Client: The target is a nicotinamidase from Actinomycetes.

Target sequence: MSDALIVVDVQNLFVDMVGARGPAVVAEVNRHVAEAVERGAPVFYTRDYAPIDLPDGDPEGHTSLHPDLDVRGTVVEKGPGKRGGFSGFLLAPVLEPQQGHGGGGLGPLAGLLADTGARSVTVVGIATDICVAATARDAVRLGYRVTIPLDATAYANPVTGGEHPVLGELRAAGVTLLAGAQPVKFTSLQK

Starting binder: MSKWQRKSGKKRKRIRVEVAKVVFLVYSLKREIDLSNLSEEKKRKLKEFLEEQKNKFRDKMYQ

A model of the two together, with the target as the first chain:
């Protein structure tokens, strides 16, 4: 039995958008990738092919996967974010009611994941409150046990004072949230 | 060469980040609207308004 790892939208634009958290999230995502590879778990990556409208296309590669991302598995396109396609499983907005995904709207990740035989998934990447959350909610609807290690994600719309509301929503949907790894610091001092 | 291409690379990057932030903010607001107790007609009208405002902002930033 194994879980699969889904790495959501670790793309130049989004790493820039989350500011100072960007490098740390890429590093934490890569640690999860390395661990998944060591235990033989499948790793999938999503890329939003059109997150925003651009005047002249994307000649500088802002929609490309971040160059420091460790890519050890299949990359699937999803989106478009500019039209509300935030879940890694769908090509159409999750918030709009969708009737009949008969060939439209559904991307390839669901079938690829099903082919692995995994019964649980871990979801990391950008953004905690948007694409990661949407992907995790869809994975629950598809019947997976879903975990998000929060330190391997970053928020698009962080809040001040208290916990981001998305976390309560994810827990209520059945998603397990982990506070991240416990590296030690010497502060450990907690002592 | 377009007005967009004549901007510096740093300015183009900043503008793209701001447009992306608005796209994600509008998504969050539409989600709150969908989860509300408003009638379906009011939900549709509010979401259309937000979409229009997003498009106006994007167009202004890309001038």

Consultant: All structures and outcomes here are model predictions, untested by experiment.

Client: What does M61Q do in the binder's second helix?

Consultant: Predicted affinity decreases sharply. M61 has no lasting target contact, yet with glutamine the binder cannot be placed reliably. Contacts don't explain this; methionine may support the binder's own fold.

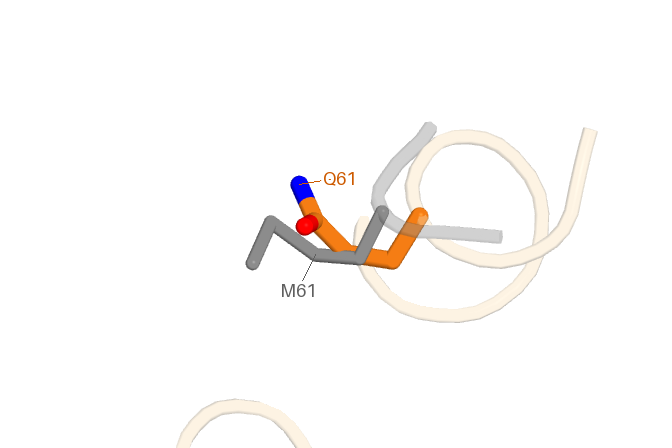
M61Q has no target residue near enough to draw; close-ups show old side chains gray, new ones orange and target residues blue. The close-ups each come from a single predicted structure, whose polar contacts are dashed; only those that persist from model to model count as bonds in the text.

Client: How about R31F, K47R and R58M together?

Consultant: The modelled interface deteriorates greatly. The binder loses salt bridges from R31, in its first helix, to target E169 and from R58, in its second, to target D53. Position 47 stays off the interface. Losing those charge pairs is a plausible cause, though no mutation is isolated.

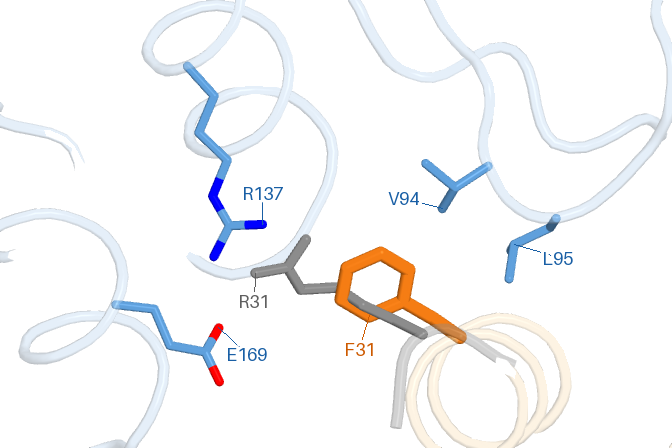
R31F with target V94, L95, R137 and E169.

Client: And Y27Q, in the first helix?

Consultant: It is predicted to be harmless, without improving on the starting design. Glutamine keeps tyrosine's contacts with target F86 and I130 but loses L95 and the hydrogen bond to R137, which therefore seem dispensable.

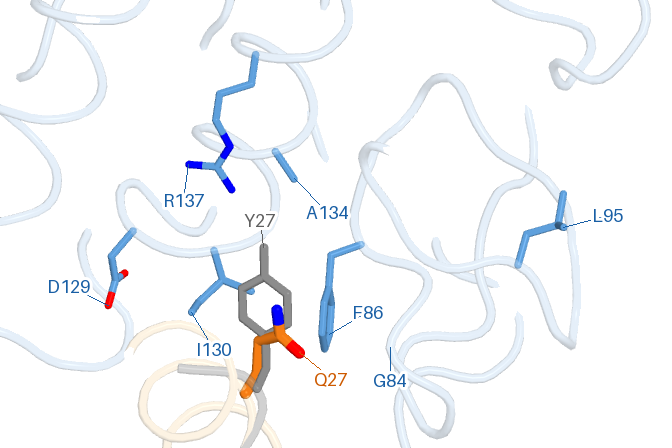
Y27Q with target residues including F86, L95, I130 and R137.

Client: What about Q5F, V17S and L25K?

Consultant: Predicted affinity falls steeply. Binder V17 rests against target D16 and M17, which the smaller, polar serine only grazes. Position 5 makes no lasting contact, and 25 only brushes target N157. Binder R12 also loses its salt bridge to target E60, so the cause is unresolved.

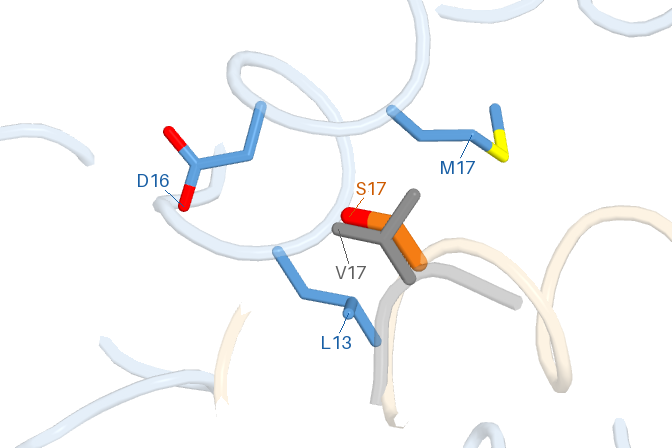
V17S with target L13, D16 and M17.

Client: What happens with K11E, in the first helix?

Consultant: Predicted affinity increases, and this variant becomes the current lead. Neither side chain holds a target contact, although binder Y62 shifts its hydrogen bond from the backbone of target D53 to that of I52. Contacts offer no clear explanation; glutamate might ease repulsion in this very positive stretch of the binder.

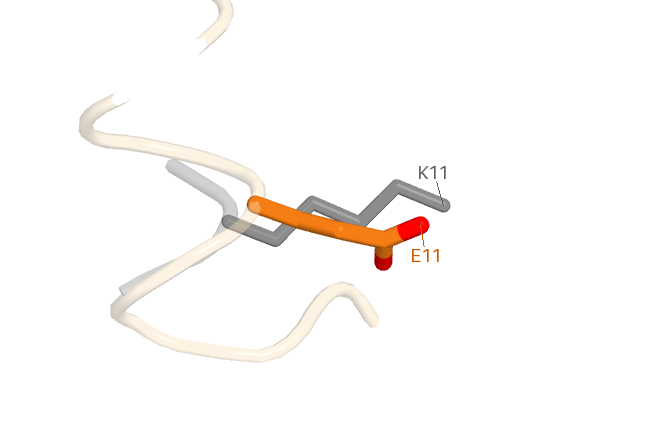
K11E, with no target residue near enough to draw.

Client: And R31M on that lead?

Consultant: This is predicted to be very harmful, leaving no dependable binding arrangement. Arginine pairs with target E169, despite lying near positive R137. Methionine is long but uncharged, suggesting that the charge matters.

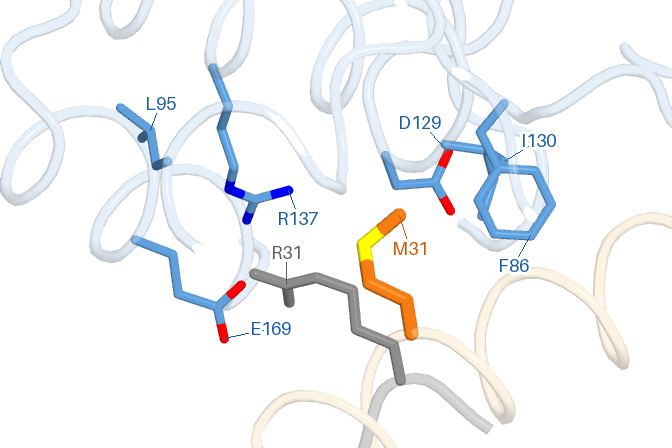
R31M with target residues including R137 and E169.

Client: How do K3P, R16L and Q53E fare?

Consultant: The modelled interface improves, so all three join K11E in the current lead. In the first helix, leucine gives up arginine's hydrogen bond to target H62 but still nestles against I52, L54 and H62, a largely greasy patch that plausibly suits it. Binder V23 gains contact with target I52 and F86. Positions 3 and 53 make no lasting contact, but the credit cannot be divided.

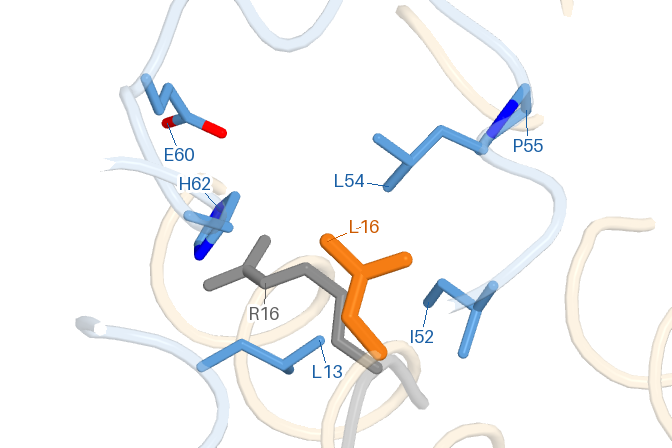
R16L with target residues including I52, L54 and H62.

Client: What does Y27I do?

Consultant: Predicted affinity holds steady, and the lead stays. Isoleucine keeps the contacts with target F86 and I130 without bonding to R137, so an aromatic ring appears unnecessary.

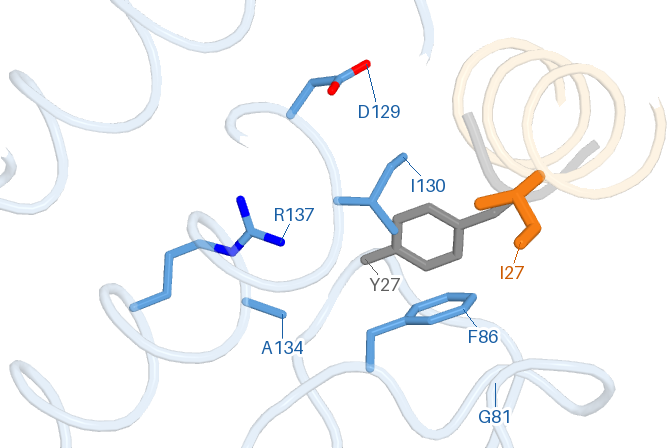
Y27I with target residues including F86, I130 and R137.

Client: And V17L, V19N and Y62E?

Consultant: Together they are predicted to be harmful. Binder L17 still meets target D16 and M17, and binder N19 still meets I52. At the second helix's end, however, Y62 lies against target D53 and P55 and bonds to the D53 backbone, whereas glutamate only skims P55. That loss may contribute.

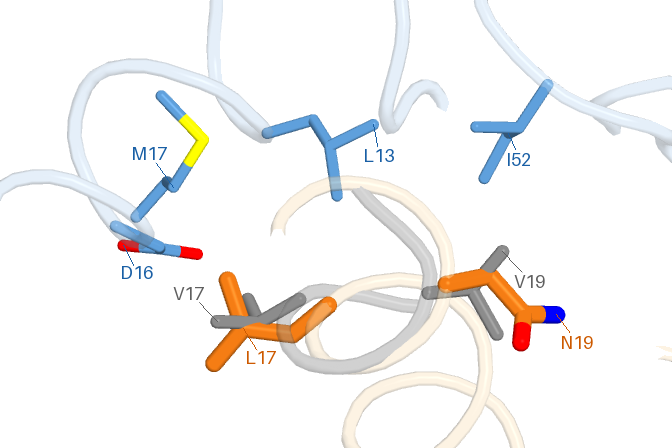
V17L and V19N with target L13, D16, M17 and I52.

Client: What about K13E, A20R and L35A?

Consultant: Predicted affinity decreases greatly. Binder E13 puts a negative charge beside target D16, where lysine is complementary. Binder A20 sits against target L13, while bulky, charged arginine reaches hydrophobic F14, M17 and I52 instead. Position 35 is off the interface. Repulsion and crowding are both plausible causes.

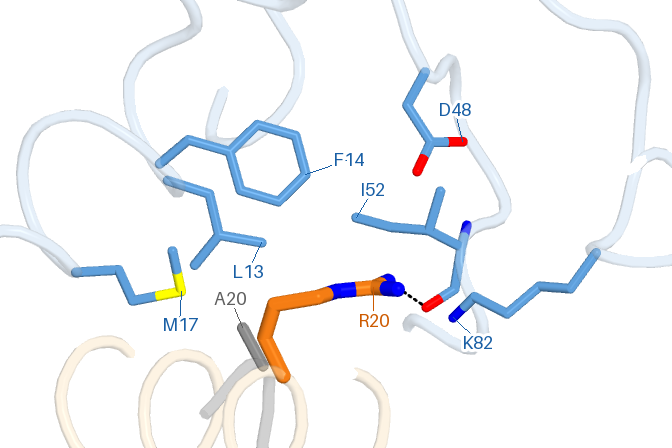
A20R with target residues including L13, F14, M17 and I52.

Client: How does Y62W fare?

Consultant: The modelled interface deteriorates. Tryptophan keeps target P55 but loses tyrosine's contact and backbone hydrogen bond with D53. Tyrosine's shape and hydroxyl seem to suit this loop better.

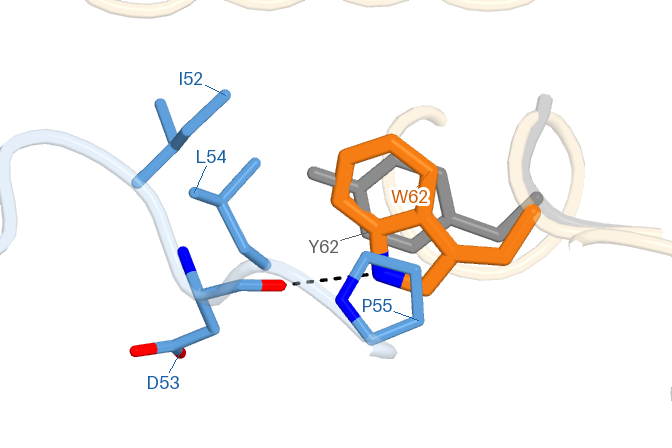
Y62W with target I52, D53, L54 and P55.

Client: And V19S, in the first helix?

Consultant: It is predicted to be harmless, but is not adopted. Serine touches target I52 as valine does, suggesting that this contact needs little hydrophobic bulk.

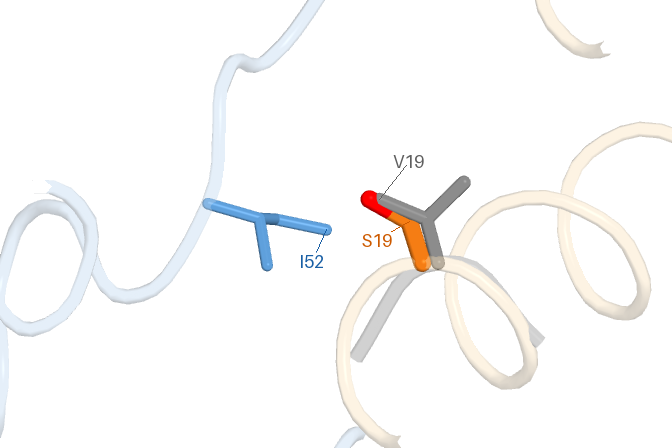
V19S with target I52.

Client: What do F24H, Y27E and Y62F do?

Consultant: Predicted affinity decreases. Binder F24, midway along the first helix, fills a hydrophobic pocket of target F14, M17, F86, I130, C131 and A156. The more polar histidine loses F86 and C131. Binder E27 drops the bond to target R137, and F62 the bond to D53. Poorer pocket filling could contribute, but is not isolated.

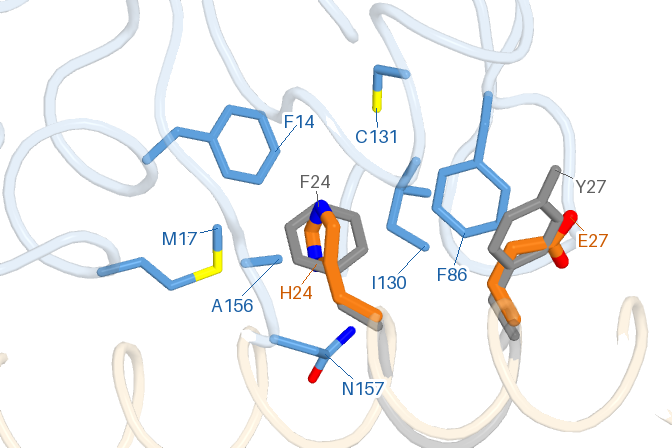
F24H and Y27E with target residues including F14, F86, I130 and C131.

Client: How about Y27W?

Consultant: The modelled interface is about as good as before, and the lead stands. Tryptophan also leans on target F86 and I130 without bonding to R137, so this position apparently accepts varied sizes.

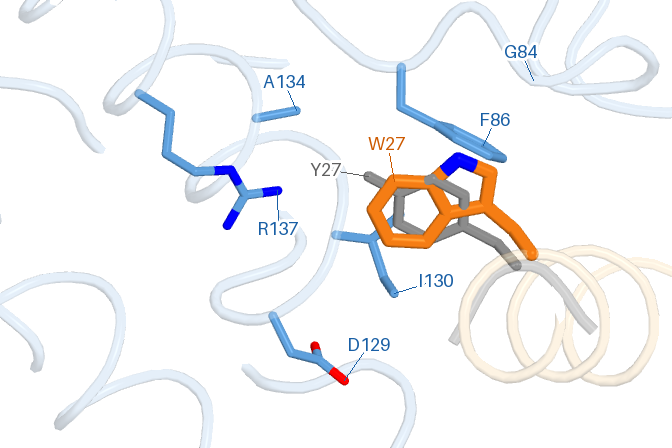
Y27W with target residues including F86, I130 and R137.

Client: And W4L, in the binder's opening loop?

Consultant: Predicted affinity is essentially unchanged, so W4 stays. Leucine keeps target P55 but loses tryptophan's contact and hydrogen bond with D56. Binder S2 and Q5 engage D56 instead, perhaps compensating.

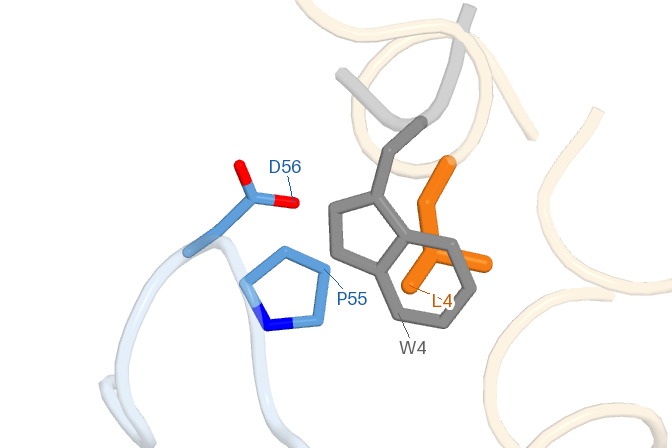
W4L with target P55 and D56.

Client: What about V17R, V23T and R31D?

Consultant: The combination is predicted to be harmful. Binder R17 bonds to the backbone of target D16 but leaves M17, and binder T23 keeps target I52 but loses F86. Binder D31 cannot pair with the likewise negative target E169. This fits the R31M result, though any of the three may contribute.

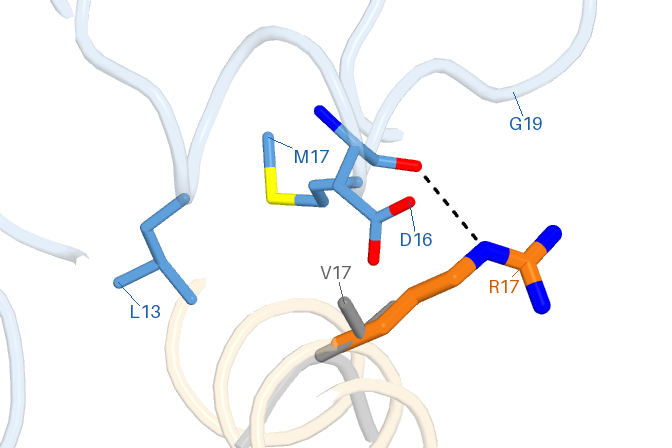
V17R with target L13, D16, M17 and G19.

Client: Which design is best overall?

Consultant: The one carrying K3P, K11E, R16L and Q53E. Its interface is confidently modelled, and its predicted affinity is far above that of the starting design.

Final binder: MSPWQRKSGKERKRILVEVAKVVFLVYSLKREIDLSNLSEEKKRKLKEFLEEEKNKFRDKMYQ

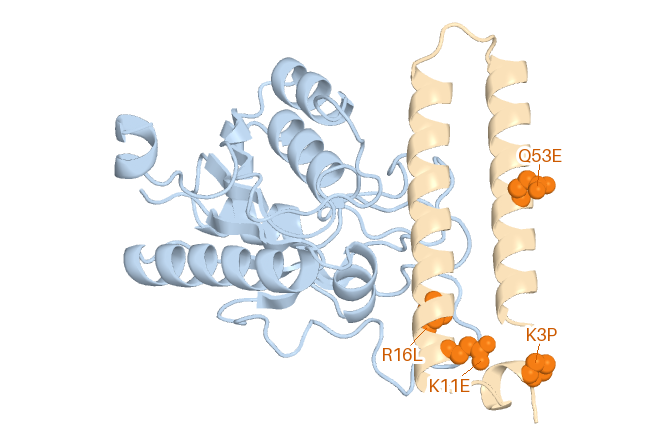
The final complex, with the target pale blue, the binder pale orange and side chains that differ from the start as orange spheres.

Client: What does this target want from a binder?

Consultant: The predictions favor a helix laying hydrophobic side chains along the target: F24 in the pocket around F14 and I130, L16 against I52 and L54, V17 against M17, V23 against F86, and a small A20 against L13. Support for these comes from contacts and combined mutations.

Single mutations argue more directly for binder R31, which pairs with target E169, for Y62 on the D53–P55 loop, and for M61 and E11, which make no lasting contact. The modelled interface also places positive binder R12, K13 and R58 near acidic target E60, D16 and D53, respectively. Binder positions 4, 19 and 27 tolerate the single substitutions tried.

The predictions favor avoiding methionine at 31, glutamine at 61 and tryptophan at 62. More tentatively, they disfavor negative charge facing the target's acidic residues, bulk at 20, and polar replacements at 17, 23 and 24.